User: The target is the hepatic lectin-like protein of Leptotrombidium deliense.

Target sequence: MTTFKNRIKICSSLNAFVLMIDTEFENAFIRENFVGKYWLGALRYPESHNFMKINKSEYVRFTNWRKGEPNNYLQNEYCIETEKGEWNDLSCYEKRFGICEKPIGIGVTVWTEWRISNC

Starting minibinder: MRFYFAAQFRKEDGTVKVLIVDVDSDSPEEVKLFRELVAKAKGSKGQPLNVDANTPEEFLKYL

Backbone model:
Amino acid sequence: MTTFKNRIKICSSLNAFVLMIDTEFENAFIRENFVGKYWLGALRYPESHNFMKINKSEYVRFTNWRKGEPNNYLQNEYCIETEKGEWNDLSCYEKRFGICEKPIGIGVTVWTEWRISNC
Amino acid sequence: MRFYFAAQFRKEDGTVKVLIVDVDSDSPEEVKLFRELVAKAKGSKGQPLNVDANTPEEFLKYL
Repeated sequence: MTTFKNRIKICSSLNAFVLMIDTEFENAFIRENFVGKYWLGALRYPESHNFMKINKSEYVRFTNWRKGEPNNYLQNEYCIETEKGEWNDLSCYEKRFGICEKPIGIGVTVWTEWRISNC
Repeated sequence: MRFYFAAQFRKEDGTVKVLIVDVDSDSPEEVKLFRELVAKAKGSKGQPLNVDANTPEEFLKYL
């Protein structure tokens, strides 16, 4: 489990980016397949209510906030976590798991067996 | 050392991305998460492919 800053560094070491969920279809895939609390690749400015993606300089458009979130504590909750498809704002200094994403392209064959290392 | 888990996801526009989770094998909490991910993979994706990798550089060779 890592801070958001350290999550960015880990994903960079994999030539990847912190996961950002852009559609309900993608949110459902994460919800169904990835147990745990994970960073999303977006931040907001202290005086802004809008989150910006860290990798594309674009505003986040798709969201799936947990009921009552974001809870408007603009002083210290500038990051996003997802758990079971529900999003929550939190301090970027909390520790969470992370998913790194690495785009491959169009027409690439999807693996039938997922990869695991050294277990 | 670290354990790595990777899946491919095909987006609605036909592009594919790899999704990678890494855990600290010396952390019981992180190993528990990893085992749960492997169990879900076995339940819906067949047996996961075990790859021999201990570093990010090594794991990237299998993606």

All structures and verdicts here come from predictions of the interface, not from measurements of binding.

The first mutant combines F3R, E12N, K40G and L63M. The binder's Phe3 rests on target Asn118 and Cys119, Glu12 on target Phe25, and Leu63 grazes target Trp111. Lys40 meets target Asn33 and hydrogen-bonds to the Glu32 backbone. How does it fare?

Advisor: It comes out far behind the starting template in the prediction. The binder shifts, Arg3 finds no stable partner, and Gly40 loses the hydrogen bond, while Asn12 and Met63 keep similar contacts. The losses at positions 3 and 40 are plausible causes, but neither is isolated.

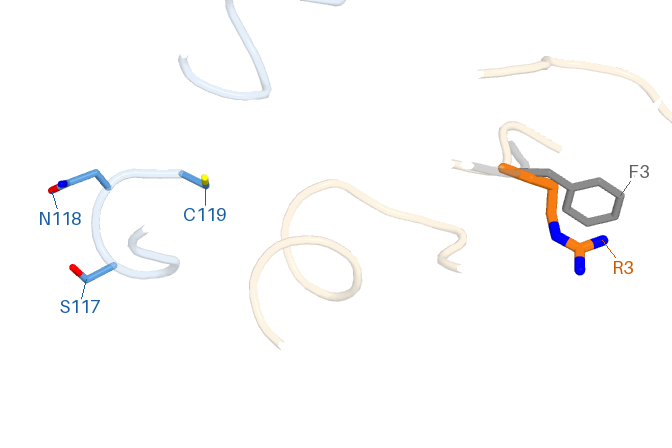
F3R near target Ser117, Asn118 and Cys119, with the old side chain gray, the new one orange and the target blue. Here and below, any dashes link polar atoms that lie close in one sampled model; only those that persist from model to model count as bonds in the text.

User: What about E36P in the binder's first helix, where Glu36 only brushes target Val35?

Advisor: It is expected to hurt. Pro36 makes no lasting contact, and binder Phe5 and Leu19 come off target Phe34. Proline probably distorts the helix and disturbs the surrounding packing.

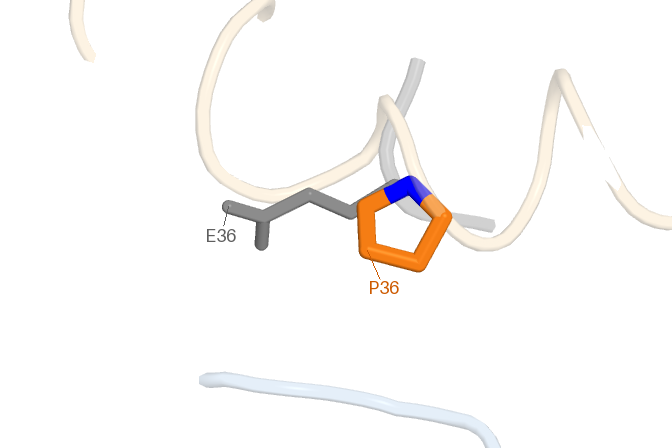
E36P, with the old binder overlaid on the new pose and no target residue near enough to draw.

User: Next are I20E, E30Q, S44D and Q47E. Ile20, in the binder's second strand, touches target Leu14 and pairs with the Cys100 backbone. Glu30 contacts target Met1 and Phe97, Ser44 has no regular partner, and Gln47 skims target Glu113.

Advisor: The calculation strongly disfavors this mutant and cannot place it reliably, so its contacts are unknown. A charge beside the target's hydrophobic Leu14 is a reasonable suspect, though the other mutations may contribute.

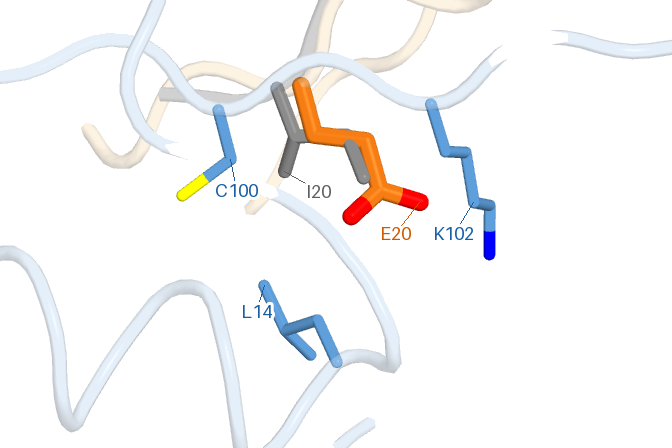
I20E with target Leu14, Cys100 and Lys102.

User: And D52K? Asp52, in the binder's third strand, scarcely reaches target Asn118.

Advisor: This one comes out ahead in the prediction and becomes the template. Lys52 lies against target Asn118 and hydrogen-bonds to it through its own backbone. Binder Val21, Leu49 and Phe59 also gain target Tyr38, Trp111 and Leu14, respectively. The longer side chain may help seat the strand; no salt bridge appears.

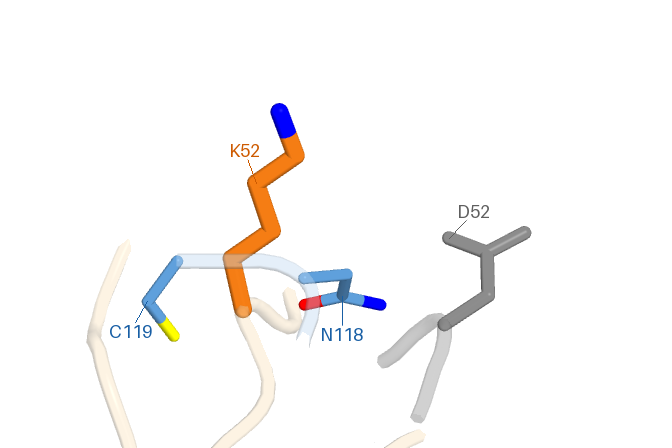
D52K beside target Asn118 and Cys119, with the old binder overlaid on the new pose.

User: How about R10L, D22W, K45Y and L49R? Binder Arg10 grazes target Phe25 and Val110, Asp22 forms a salt bridge with target Arg7, Lys45 has no consistent contact, and Leu49 leans on target Trp111.

Advisor: Together they are expected to hurt badly. Leu10, Trp22 and Tyr45 reach target Val110, Leu14 and Thr112, respectively, and Arg49 forms a salt bridge with target Glu113. However, the binder moves, losing the Arg7 bridge and its packing against target Cys119 and Tyr38. The new contacts apparently fail to compensate.

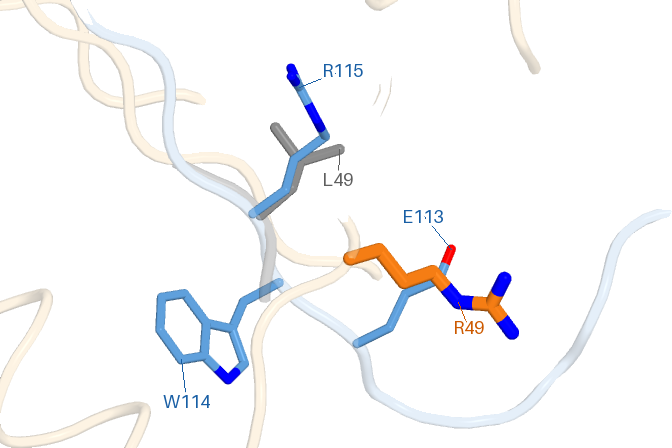
L49R near target Glu113, Trp114 and Arg115, with the old binder overlaid on the new pose.

User: Consider F3Y, L49D, K52A and L63F. The template's Phe3 touches target Cys119, Leu49 target Trp111, Lys52 target Asn118, and Leu63 target Lys102 and Trp111.

Advisor: The prediction puts this far behind. In a shifted pose, Tyr3, Asp49 and Ala52 all lack stable contacts, and Phe63 retains only target Lys102. Loosening the hold on the target's C-terminal stretch likely matters, but no single mutation can be blamed.

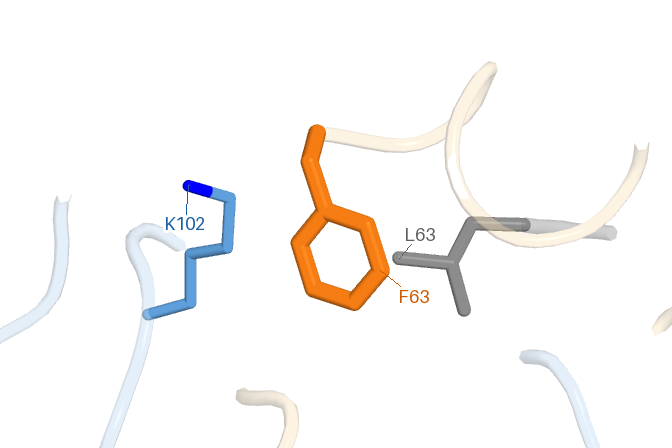
L63F beside target Lys102, with the old binder overlaid on the new pose.

User: What does F3R do alone, replacing the first-strand ring that rests on target Cys119?

Advisor: It is disfavored by the calculation. Arg3 still reaches target Cys119 and hydrogen-bonds to the Ser117 backbone, but binder Phe34 leaves Cys119 and Lys52 loses its bond to target Asn118. An uncharged ring seems to support the packing here better than arginine does.

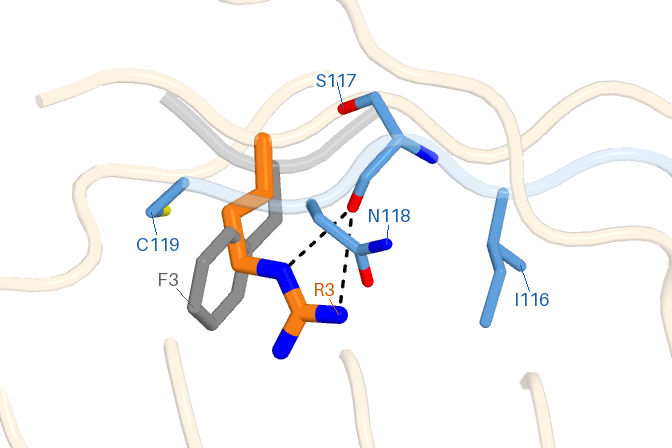
F3R with target Ile116, Ser117, Asn118 and Cys119.

User: Now take V18I, G46I, P48L and N50A. Val18, in the binder's second strand, pairs with the target's Lys102 backbone and touches its Ile104 and Trp111. Loop residue Gly46 brushes target Trp111, Pro48 skims target Trp111, Trp114 and Arg115, and Asn50 pairs with the target's Ile116 backbone.

Advisor: The combination is expected to help, and all four mutations enter the template. Ile18 keeps valine's contacts. Ile46 settles against target Phe29 and Asn33, its backbone bonding to Trp114. Leu48 and Ala50 both cover target Ile116 and pair with the Arg115 backbone, and Ala50 also pairs with target Ser117. Better strand pairing and hydrophobic packing probably explain the gain, which belongs to the group.

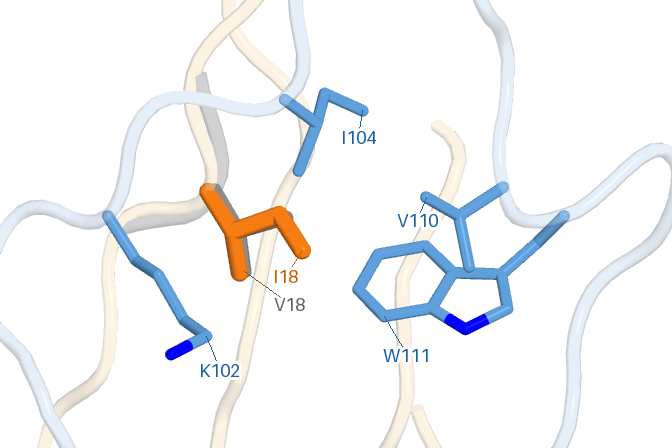
V18I among target Lys102, Ile104, Val110 and Trp111.

User: What of A6E? Ala6, in the binder's first strand, sits against target Trp111.

Advisor: It is heavily disfavored in the calculation. Glu6 holds no contact, and the binder shifts, giving up packing at target Cys119, Phe34 and Tyr38. A larger, charged side chain probably cannot fit where a methyl group meets the tryptophan.

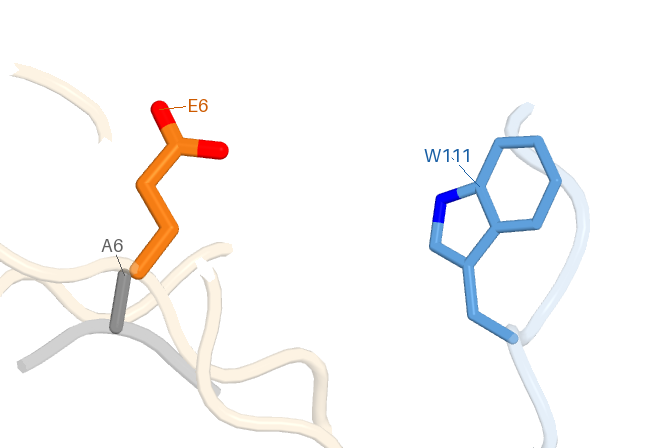
A6E beside target Trp111.

User: And I46R? The binder's Ile46 touches target Phe29 and Asn33 and bonds to Trp114.

Advisor: The prediction is about level, so the template stays. Arg46 merely brushes target Trp114, while binder Leu48 gains that tryptophan and Lys40 regains its bond to target Glu32. These gains may offset the lost packing.

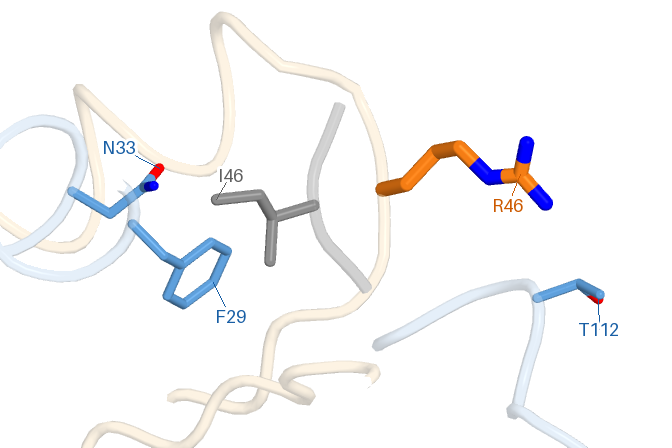
I46R with target Phe29, Asn33 and Thr112.

User: Next come Q8E, V16P, I46N and L48T. Binder Gln8, Val16 and Leu48 hydrogen-bond to the backbone of target Trp111, Ile104 and Arg115, respectively. Leu48 also covers target Ile116, and Ile46 lies on target Phe29 and Asn33.

Advisor: The calculation has no clear preference, and the template is kept. Glu8 and Thr48 make only glancing contacts, and Pro16, lacking an amide hydrogen, touches target Ile104 without the bond. Asn46 meets target Phe29 and hydrogen-bonds to Asn33. The contacts do not explain why the losses cost so little.

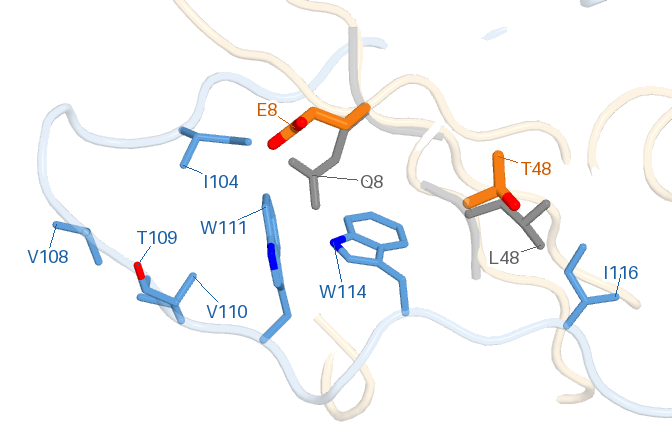
Q8E and L48T near target Ile104, Trp111, Trp114 and Ile116.

User: How about Q8I, E29Q, K42I and P56F? Binder Gln8 bonds to target Trp111, Glu29 grazes target Met1, Lys42 lies along target Trp114 and Ile116, and Pro56 meets target Ser13 and Leu14.

Advisor: They come out neither ahead nor behind and are not carried forward. Ile8 touches target Trp111 without the hydrogen bond, Gln29 and Ile42 keep the old partners, and Phe56 adds target Ile10. Binder Tyr4 and Ile18 lose some packing, so gains and losses may cancel.

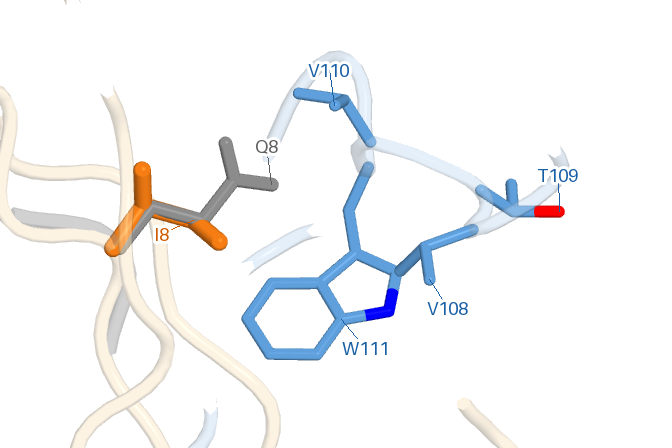
Q8I with target Val108, Thr109, Val110 and Trp111.

User: What about P56A alone, where the binder's second helix meets target Ser13 and Leu14?

Advisor: Little change is expected, and proline stays. Ala56 touches both residues, although binder Tyr4 loses target Leu14. The proline ring seems dispensable for this contact.

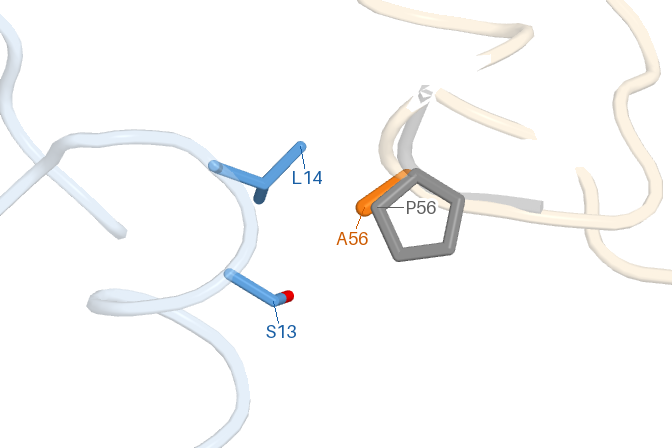
P56A beside target Ser13 and Leu14.

User: Consider G14S, I18E, I46N and P56N. Binder Gly14 has no stable partner, Ile18 nestles against target Ile104 and Trp111, Ile46 against target Phe29 and Asn33, and Pro56 against target Ser13 and Leu14.

Advisor: This mutant falls far behind in the prediction. Glu18 keeps its backbone pairing and target Ile104 but loses Trp111. Both asparagines disengage, and Ser14 only skims the target loop around Ile106. Making several hydrophobic contact points polar at once is the likely cost.

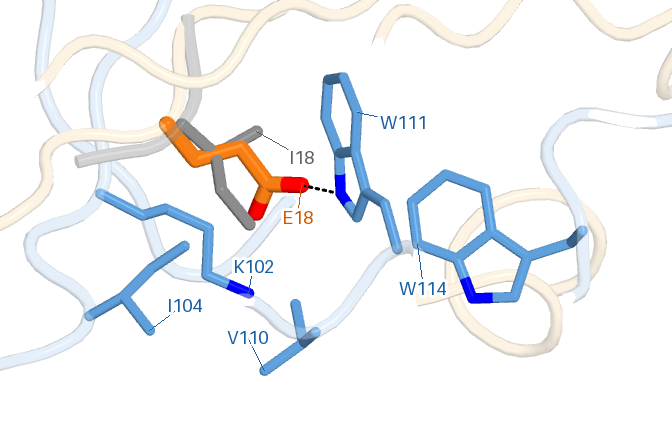
I18E among target Lys102, Ile104, Val110, Trp111 and Trp114.

User: And I46N by itself, replacing the isoleucine on target Phe29 and Asn33?

Advisor: It is expected to hurt. Asn46 still touches target Phe29 and hydrogen-bonds to Asn33, but loses the backbone bond to Trp114. That is not a full explanation, since Arg46 loses it too and stays level, as does the mutant combining I46N with Q8E, V16P and L48T. Asparagine's cost seems to depend on context.

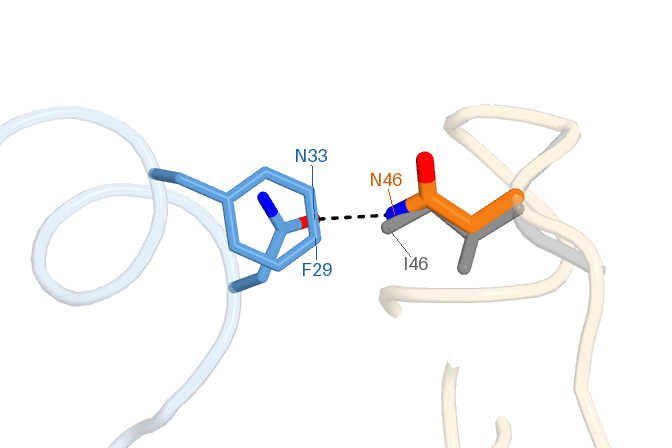
I46N with target Phe29 and Asn33.

User: What does F9L do? Phe9, in the binder's first strand, rests on Phe25, Glu26 and Phe29 of a target helix.

Advisor: The prediction is roughly a tie, leaving the template unchanged. Leu9 keeps target Glu26 and Phe29 but not Phe25, suggesting that a smaller hydrophobic side chain suffices.

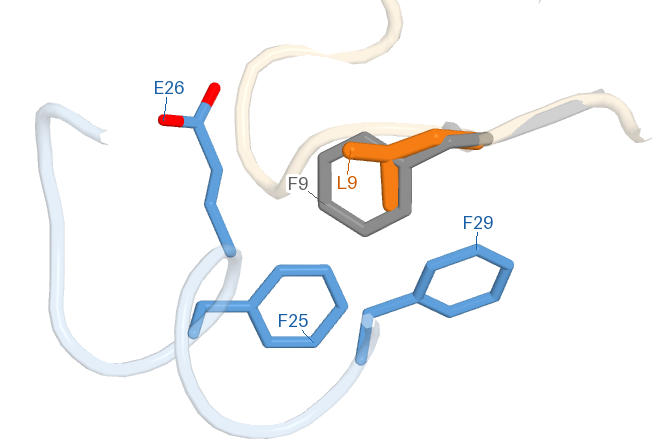
F9L against target Phe25, Glu26 and Phe29.

User: Which design is best overall?

Advisor: The template carrying V18I, G46I, P48L, N50A and D52K comes out far ahead of the start, with a confidently predicted interface.

Its sequence: MRFYFAAQFRKEDGTVKILIVDVDSDSPEEVKLFRELVAKAKGSKIQLLAVKANTPEEFLKYL

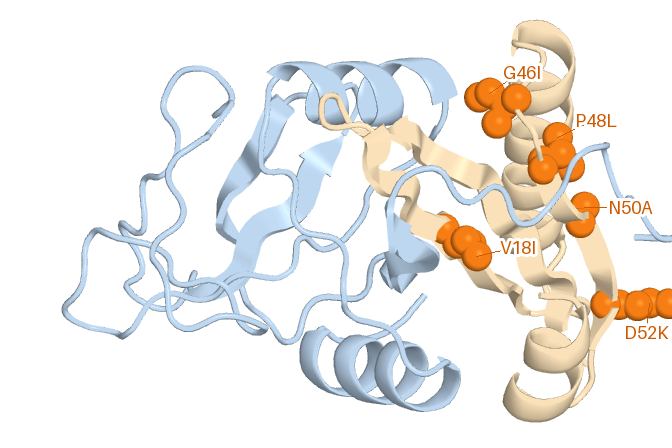
The whole final complex, with the target pale blue, the binder pale orange and side chains that differ from the start as orange spheres.

User: What does this target want from a binder?

Advisor: The predictions favor backbone pairing along two target stretches, surrounded by hydrophobic side chains. Binder positions 16, 18 and 20 pair with target Ile104, Lys102 and Cys100, while 48 and 50 pair along target Arg115 to Ser117. Binder Phe5, Leu19, Val21 and Leu37 gather around target Phe34, and Ile20 covers target Leu14. Salt bridges join binder Lys17 to target Glu26 and Glu101, and binder Asp22 to target Arg7.

Among single binder mutations, the calculation favors phenylalanine over arginine at 3, small alanine over glutamate at 6, isoleucine over asparagine at 46, and lysine over aspartate at 52. Nonpolar Ile18, Ile46, Leu48 and Ala50 are favored as a set, while leucine at 9, arginine at 46 and alanine at 56 are tolerated. The predictions argue against proline at 36 in the first helix and, less certainly because those mutations come in groups, against charges at the hydrophobic positions 18, 20 and 49.